The target is an antitoxin SocA-like Panacea domain-containing protein from Bacillota: MYAAMDLAKYIVSKCTKENVPISNLQLQKILYYIQKEFLHKRGTIAFNDSIEAWQFGPVVPRVYYFFSGAGSMPILMQYNIKIGKDDEKLIDSIVEEKRSLNPWEMVEDTHRPNGAWDSIYRDGRGASDVIPVKMIVERG

The starting design is a 69-residue minibinder: DLEKDLEKIEKIADEPDPPPDIFFAVELLENYIEKQKKGKAKKKDLKKYEKILEKARKKFIKWRRRRRR

The predicted pose of the binder on its target:
């Protein structure tokens, strides 16, 4: 289990080093997919930070605001973050798959009707509410 | 759906206090506009969305100034 910021810094560093830098939007979606995949494959959370239901999908607010200075531009920063070897393989696999997706596809996927985000966001009535881990497991 | 999301972006770009992730709308609109130029579909709509994109960019500039160090 990690801090979401440590995972975010790892992901950004990997993508920048590989010359495929990602935006804050991509980063938030990838964090959500990582949490989902850890819950489904390992039965554990990847990070303990809350995920909130925002207008354009699930967001980890602390990570969002940290990288918000880049606006819509790719994040080019590099960090020295260590990840467990078994976790690294799973995380890298998700990052490599998801960073190639069109941003509209990522938004549509997380907006799936009756999915975890939709169940909490409820057309704005639940804006900024936490998406519970149980909801991610059941409806993710 | 795409049309519904575009309508929501237009609406929140006009709000005085848009949701905090409105700046994702900048990336989404840039991607949409670029695809429309290459696909040559509905050129009339490009002008509309370019104006909405400008509004969203201006909101970001304002937001950055309020966040000053």
């Amino acid at each position: 289990m990690y801090a979401a910021m440590d995972l975010a810094k790892y992901i950004v560093s990997k993508c920048t080093k590989e010359n495929v830098p990602i935006s804050n939007l991509q980063l938030q979606k990838i964090l959500y997919y990582i949490q989902k995949e850890f819950l489904h494959k390992r039965g554990t959370i990847a990070f303990n930070d809350s995920i909130e239901a925002w207008q354009f999908g699930p967001v980890v607010p602390r990570v969002y605001y940290f990288f918000s200075g880049a606006g819509s531009m790719p994040i080019l920063m590099q960090y020295n973050i260590k990840i467990g070897k078994d976790d690294e393989k799973l995380i890298d696999s998700i990052v490599e798959e998801k960073r190639s997706l069109n941003p509209w596809e990522m938004v549509e996927d997380t907006h799936r009707p009756n999915g975890a985000w939709d169940s909490i966001y409820r057309d704005g009535r639940g804006a900024s509410d936490v998406i519970p881990v149980k909801m991610i497991v059941e409806r993710g | 759906d795409l049309e519904k999301d575009l309508e929501k972006i237009e609406k929140i770009a006009d709000e005085p206090d848009p949701p905090p992730d409105i700046f994702f709308a900048v990336e989404l609109l840039e991607n949409y506009i670029e695809k429309q130029k290459k696909g040559k579909a509905k050129k009339k709509d490009l002008k509309k969305y370019e104006k909405i994109l400008e509004k969203a960019r201006k909101k970001f500039i304002k937001w950055r100034r309020r966040r000053r160090r």

The binder has three helices. Its first lies against the target's Trp104 and Phe56, and the following loop runs along Trp54 to Phe56. The second crosses a surface that includes Leu25, Phe56 and Pro103, while the third meets Tyr65, Ser68 and Gly71. All structures and outcomes here are computed rather than measured. Each variant is made from the best design so far, called the template.

## Positions 11, 63 and 67

Is K11E+W63S+R67F predicted to bind more strongly than the template? No, more weakly. In the third helix, Ser63 gives up the tryptophan's packing against the target's Tyr65 and Ser68. Phe67 reaches Tyr65 but cannot keep arginine's hydrogen bond to Ser68. Position 11 stays clear of the target, so the third-helix changes are the likelier cause.

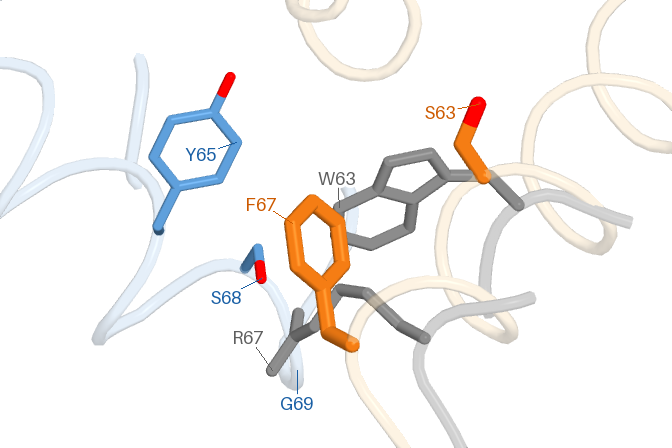
R67F and W63S near the target's Tyr65, Ser68 and Gly69, with old side chains gray, new ones orange and target residues blue. In every panel, a dashed line is a polar contact in that particular model; the text follows the consensus of the predictions, so the two can differ.

## Positions 1, 28 and 67

Does D1E+L28D+R67T weaken or strengthen the modelled grip? It weakens it greatly, leaving no reliable pose. The template's Leu28, in the second helix, nestles among the target's Leu25, Phe56, Pro103, Trp104 and Val107. Burying a charge there is probably costly, although the accompanying mutations may contribute.

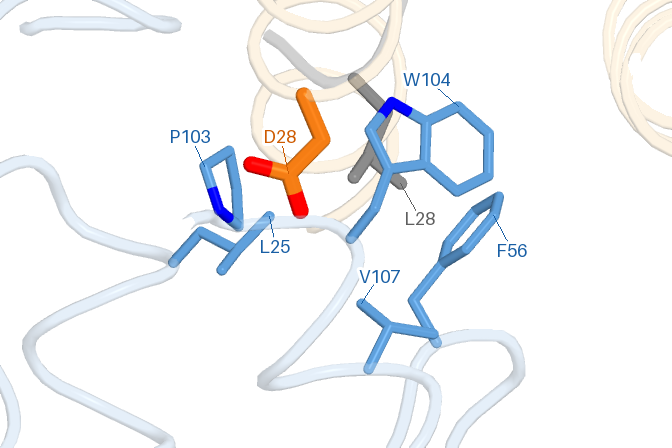
L28D, laid onto the earlier design's pose, among the target's Leu25, Phe56, Pro103, Trp104 and Val107.

## Position 21

How does D21E compare with the template in predicted affinity? It falls short. The binder's Asp21, in the loop, hydrogen-bonds to the backbone of the target's Gln55 and Phe56. Glutamate keeps the charge and the packing but loses the bond to Phe56, suggesting that its extra carbon spoils the fit.

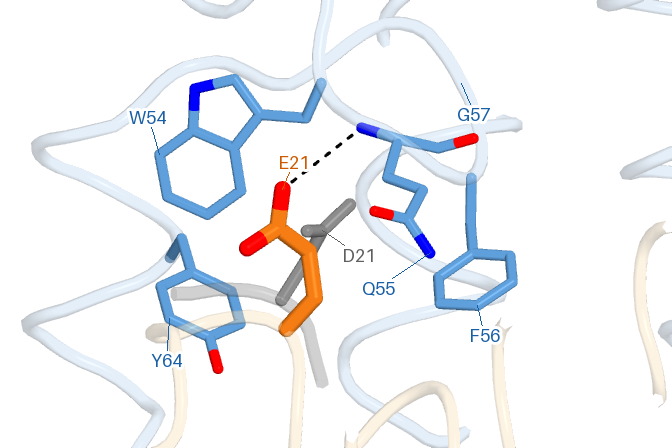
D21E beside the target's Trp54, Gln55, Phe56, Gly57 and Tyr64.

## Positions 24, 30 and 32

Is F24T+E30T+Y32F expected to be a stronger binder? No, a far weaker one, with no dependable placement. The template's Phe24 rests against the target's Asn24, Leu25, Gln28, Phe56 and Tyr64, a space threonine is probably too small to fill. Changes at Glu30, which grazes the target's Ser72, and Tyr32, which lies on Trp104, keep the cause uncertain.

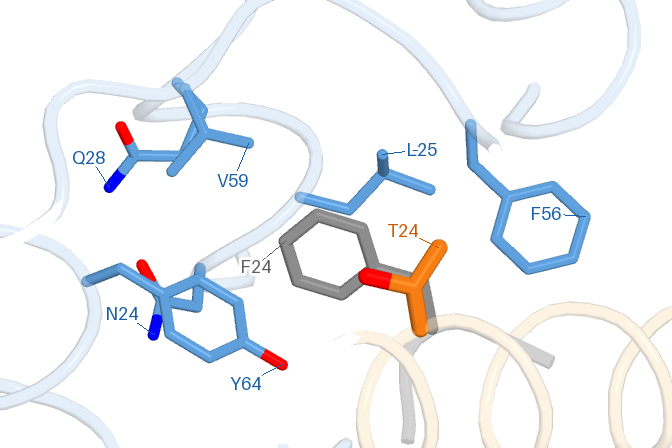
F24T among the target's Asn24, Leu25, Gln28, Phe56, Val59 and Tyr64.

## Position 31

Does N31F loosen or tighten the predicted grip? It loosens it. Phenylalanine still touches the target's Asn102, Pro103 and Trp104, but cannot make asparagine's hydrogen bond to Asn102. The binder's Ile12 and Val26 also lose contacts. A small polar group seems to suit this spot better than a ring.

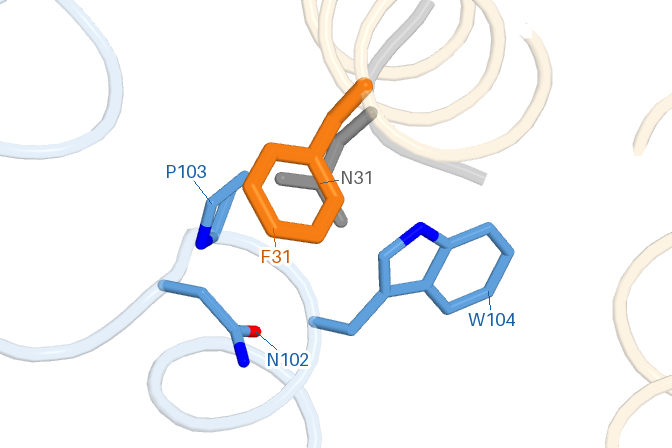
N31F beside the target's Asn102, Pro103 and Trp104.

## Position 23

Where does F23M stand in predicted affinity? It outperforms the template and replaces it. Near the start of the second helix, phenylalanine only brushes the target's Tyr64 and Ser72, whereas methionine settles against both, along with Asn24 and Gly71. A slimmer side chain may fit more easily here. The binder's Asn31 also gains a hydrogen bond to the target's Trp104.

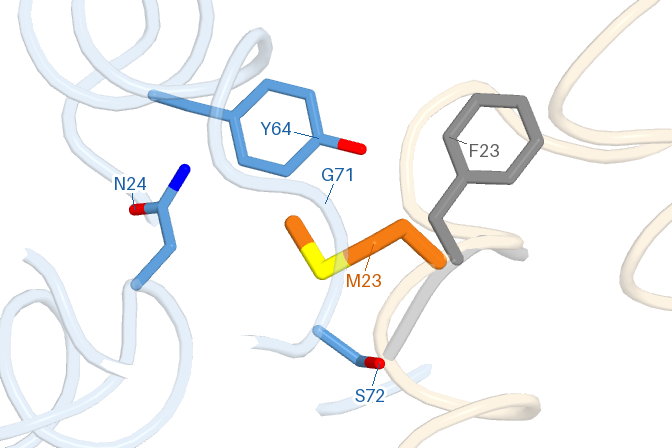
F23M among the target's Asn24, Tyr64, Gly71 and Ser72.

## Positions 26, 30 and 32

Is V26D+E30P+Y32M predicted to bind more strongly? No, far more weakly, and its position on the target is unresolved. Proline cannot reproduce the hydrogen bond that the template's Glu30 makes to the target's Ser72, and it tends to break helices. Asp26 adds a charge nearby and Met32 removes a ring from the target's Trp104, so the blame may be shared.

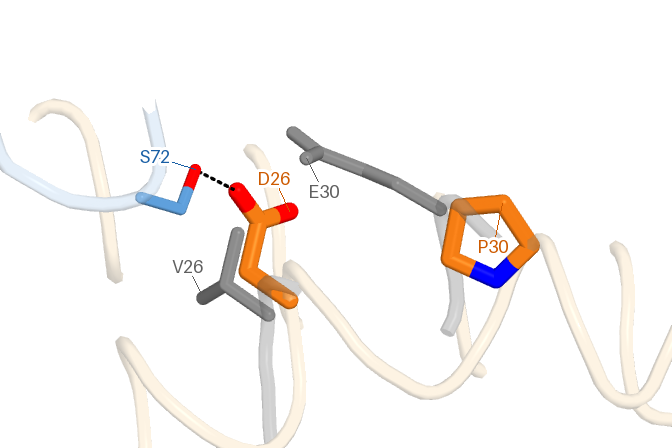
V26D and E30P near the target's Ser72.

## Positions 23, 27 and 64

What does M23S+E27D+R64Y do to the modelled grip? It strengthens it, and all three mutations enter the template. The binder's Ser23 trades much of methionine's packing for a hydrogen bond to the target's Tyr64. Asp27 keeps glutamate's hydrogen bond to the target's Ser23 and adds contact with Ser72. The binder's Tyr64 lies against the target's Ser68 and Gly69, replacing arginine's bond to the Gly69 backbone. Short polar groups plausibly suit this serine-rich surface, but no single mutation can be credited.

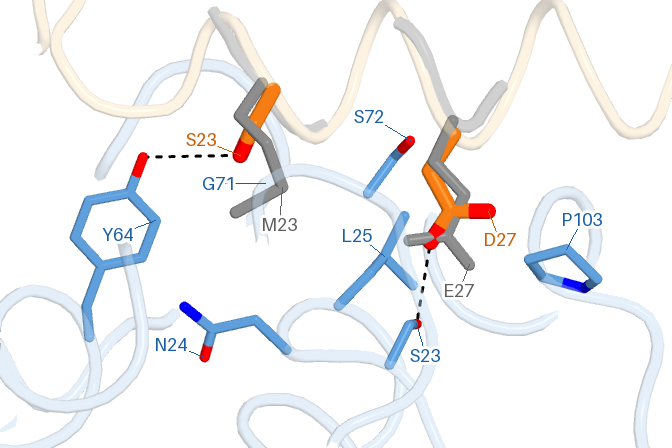
M23S and E27D near the target's Ser23, Asn24, Leu25, Tyr64, Gly71, Ser72 and Pro103.

## Positions 24, 28 and 29

How does F24Y+L28I+L29H compare in expected affinity? It falls far short, with no convincing binding arrangement. Tyrosine adds a hydroxyl to the closely surrounded Phe24 ring, and isoleucine moves the branch of Leu28 toward the backbone. Either could disturb the fit against the target's Leu25 and Phe56. Leu29 only skims the target's Trp104, though histidine there might affect the binder's fold.

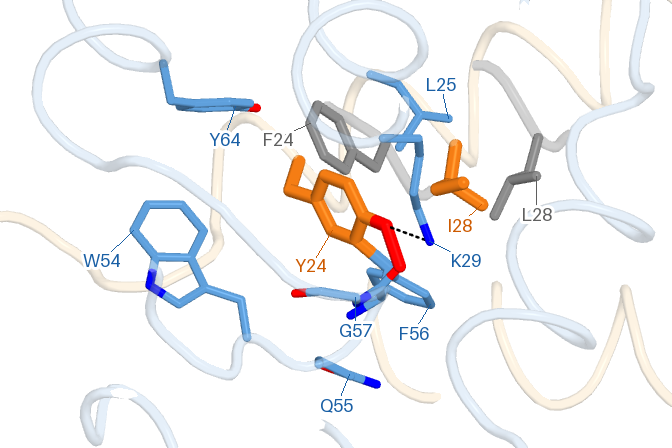
F24Y and L28I near the target's Leu25, Lys29, Trp54, Gln55, Phe56, Gly57 and Tyr64.

## Position 2

Is L2K a stronger binder in the prediction? No, it is about equivalent, and the template stays. At the start of the first helix, lysine leans on the target's Trp104 as leucine does. Its hydrocarbon stem can presumably supply that contact while the charge remains in water.

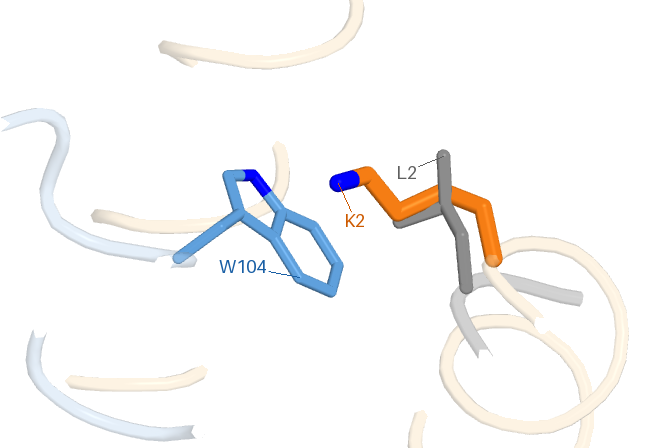
L2K beside the target's Trp104.

## Position 24

Does F24Q weaken or strengthen predicted binding? It weakens it. Glutamine still touches the target's Leu25, Phe56 and Tyr64 and gains a hydrogen bond to Lys29, but loses Asn24 and Gln28. Several binder contacts with the target's Gln55 also disappear. The new bond apparently cannot repay the loss of a broad nonpolar ring.

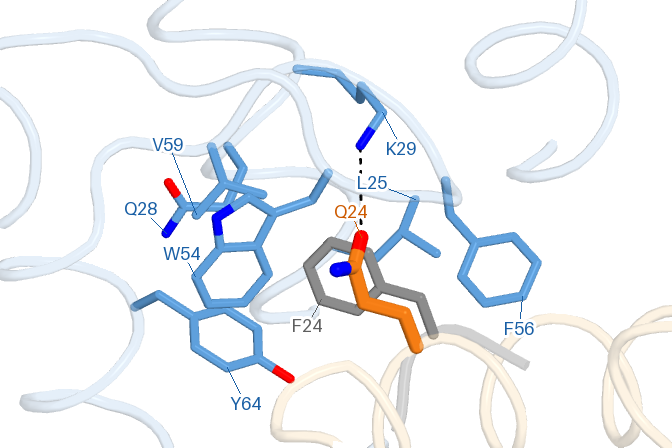
F24Q among the target's Leu25, Gln28, Lys29, Trp54, Phe56, Val59 and Tyr64.

## Position 5

How does D5I compare in modelled affinity? It matches the template closely and is not kept. Isoleucine packs against the target's Trp104, as aspartate does, and removes a negative charge near Glu108. Meanwhile, the binder's Asp21 exchanges its bonds to the target's backbone for one to the Gln55 side chain. Gains and losses may cancel.

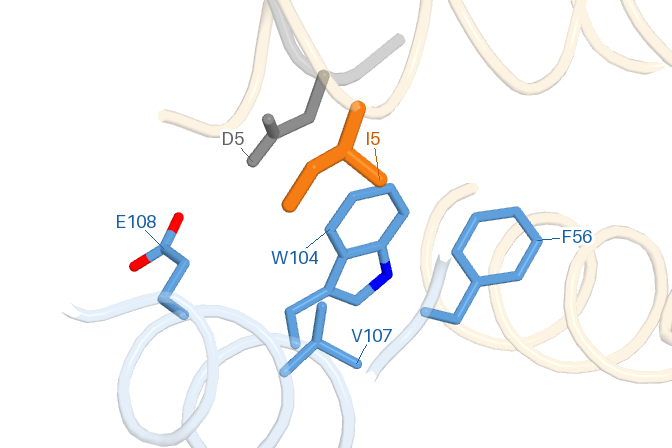
D5I near the target's Phe56, Trp104, Val107 and Glu108.

## Positions 1, 30 and 60

Is D1Y+E30A+F60Y predicted to be a stronger binder? No, a much weaker one. Tyr60, in the third helix, adds hydrogen bonds to the backbone of the target's Ser68 and Gly71, while position 1 remains peripheral. However, Ala30 loses the bond to the target's Ser72, and Asn31 loses its bond to Trp104. These losses are a plausible cause, though unproven.

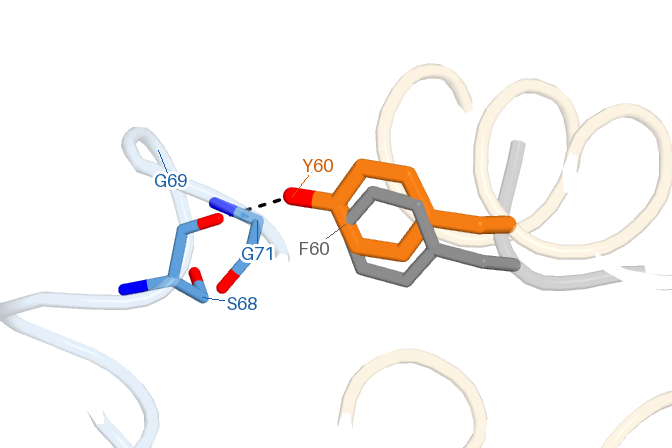
F60Y beside the target's Ser68, Gly69 and Gly71.

## Positions 2, 9 and 32

Does L2K+I9L+Y32W loosen or tighten the computed grip? It tightens it, and this variant becomes the template. All three positions touch the target's Trp104 before and after, and position 9 keeps Phe56 too, so the contacts alone do not explain the gain. Since L2K is neutral by itself, a closer fit from Leu9, the larger Trp32 ring, or both seems likely.

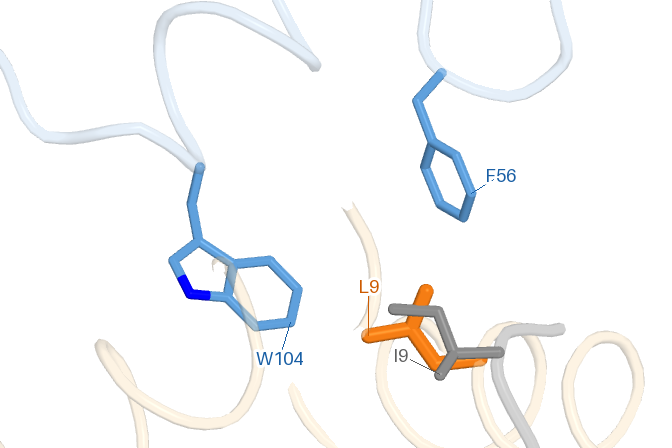
I9L beside the target's Phe56 and Trp104.

## Positions 5, 21 and 28

How does D5P+D21I+L28W fare in predicted affinity? It falls far below the template, and no trustworthy pose emerges. Isoleucine cannot make Asp21's hydrogen bonds to the target's backbone, tryptophan may overfill the hollow around Leu28, and proline may distort the first helix. Any of these could be enough.

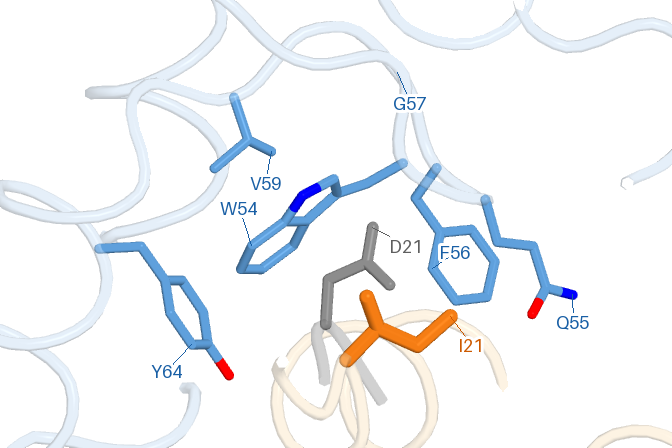
D21I near the target's Trp54, Gln55, Phe56, Gly57, Val59 and Tyr64.

## Position 21 again

Is D21M expected to bind more strongly? No, far more weakly. Methionine still packs against the target's Trp54 and Phe56, but loses Gln55 and the hydrogen bonds to the backbone. Taken with D21E, this suggests that the target's loop needs a hydrogen-bond acceptor held at aspartate's short reach.

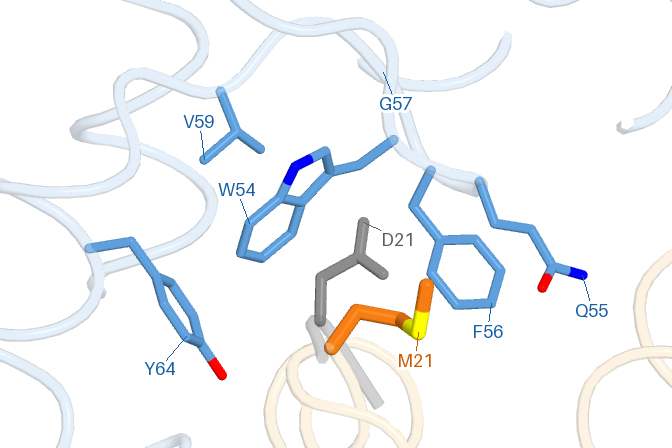
D21M near the target's Trp54, Gln55, Phe56, Gly57, Val59 and Tyr64.

## Positions 9, 28 and 30

What does L9F+L28N+E30L do to predicted binding? It weakens it sharply, leaving the binder's placement uncertain. Asn28 would bring a polar amide into a nonpolar hollow, Leu30 cannot hydrogen-bond to the target's Ser72, and Phe9 adds bulk beside the target's Phe56 and Trp104. Their effects cannot be separated.

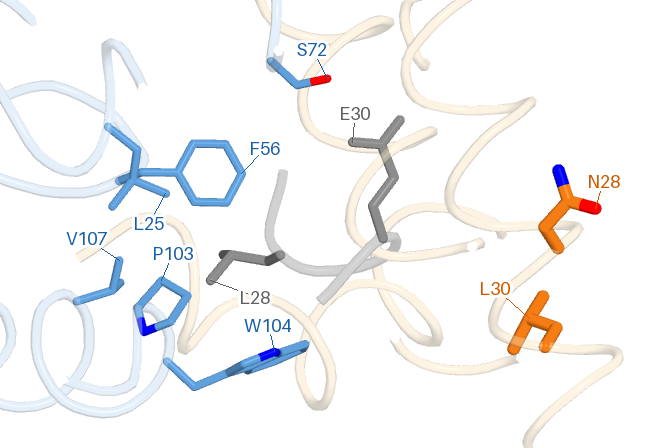
L28N and E30L, laid onto the earlier design's pose, near the target's Leu25, Phe56, Ser72, Pro103, Trp104 and Val107.

## Positions 23, 24 and 28

How does S23T+F24T+L28R compare in modelled affinity? It falls far short, again without a credible pose. Threonine could in principle keep the bond from the binder's Ser23 to the target's Tyr64. The likelier trouble is shrinking Phe24 while giving position 28 a long, charged side chain, which disturbs both of the binder's main contacts with the target's Leu25 and Phe56.

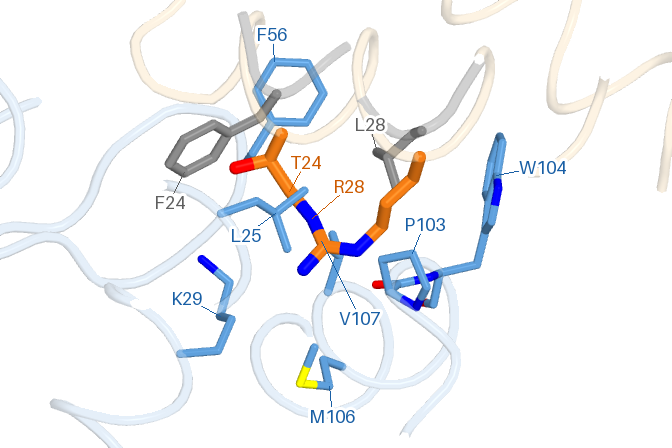
L28R and F24T, laid onto the earlier design's pose, near the target's Leu25, Lys29, Phe56, Pro103, Trp104, Met106 and Val107.

## Positions 35, 60 and 62

Is K35E+F60Y+K62E predicted to be a stronger binder? No, about equivalent, so the template stays. Neither glutamate holds a lasting contact with the target. Tyr60 hydrogen-bonds to the backbone of the target's Ser68, Gly69 and Gly71 without a net gain, perhaps because those groups must give up water. Its tolerance here hints that the earlier D1Y+E30A+F60Y loss comes from the other mutations.

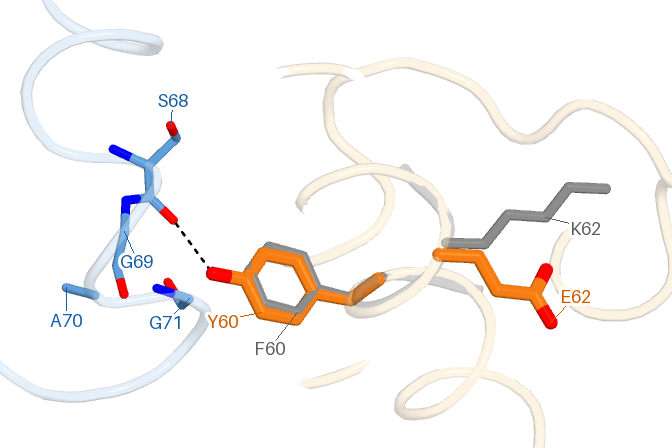
F60Y and K62E near the target's Ser68, Gly69, Ala70 and Gly71.

## The resulting design

The best design carries L2K+I9L+F23S+E27D+Y32W+R64Y. It is predicted to bind far better than the start, with a confidently modelled interface.

Its sequence is: DKEKDLEKLEKIADEPDPPPDISFAVDLLENWIEKQKKGKAKKKDLKKYEKILEKARKKFIKWYRRRRR

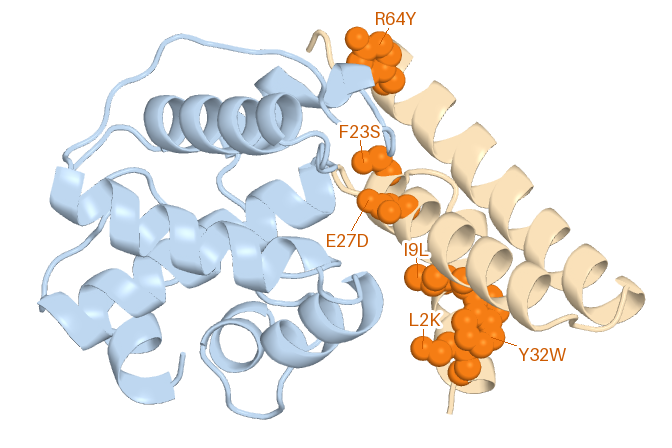
The whole final complex, with the target pale blue, the binder pale orange and side chains that differ from the start as orange spheres.

## What the target wants

The predictions favor a nonpolar center, with the binder's Phe24 and Leu28 against the target's Leu25 and Phe56, and Leu28 also reaching Pro103, Trp104 and Val107. Every variant that changes either residue fares worse, although position 28 is never changed alone. Beside this center, they favor aspartate at binder position 21, bonded to the backbone of the target's Gln55 and Phe56.

Around the target's Trp104, the favored binder residues are Leu9, Trp32 and a small polar Asn31, while positions 2 and 5 are more forgiving. Along the target's Ser23, Tyr64 and Ser72, the best design uses its own polar Ser23, Asp27 and Glu30, and its Trp63 and Tyr64 rings cover the target's surface around Ser68. Most of these preferences rest on combined mutations.

The predictions argue against lengthening Asp21 or making it nonpolar, putting polar or reshaped side chains at 24 and 28, placing phenylalanine at 31, and probably introducing proline into the helices. An added hydrogen bond alone is no assurance of better predicted binding.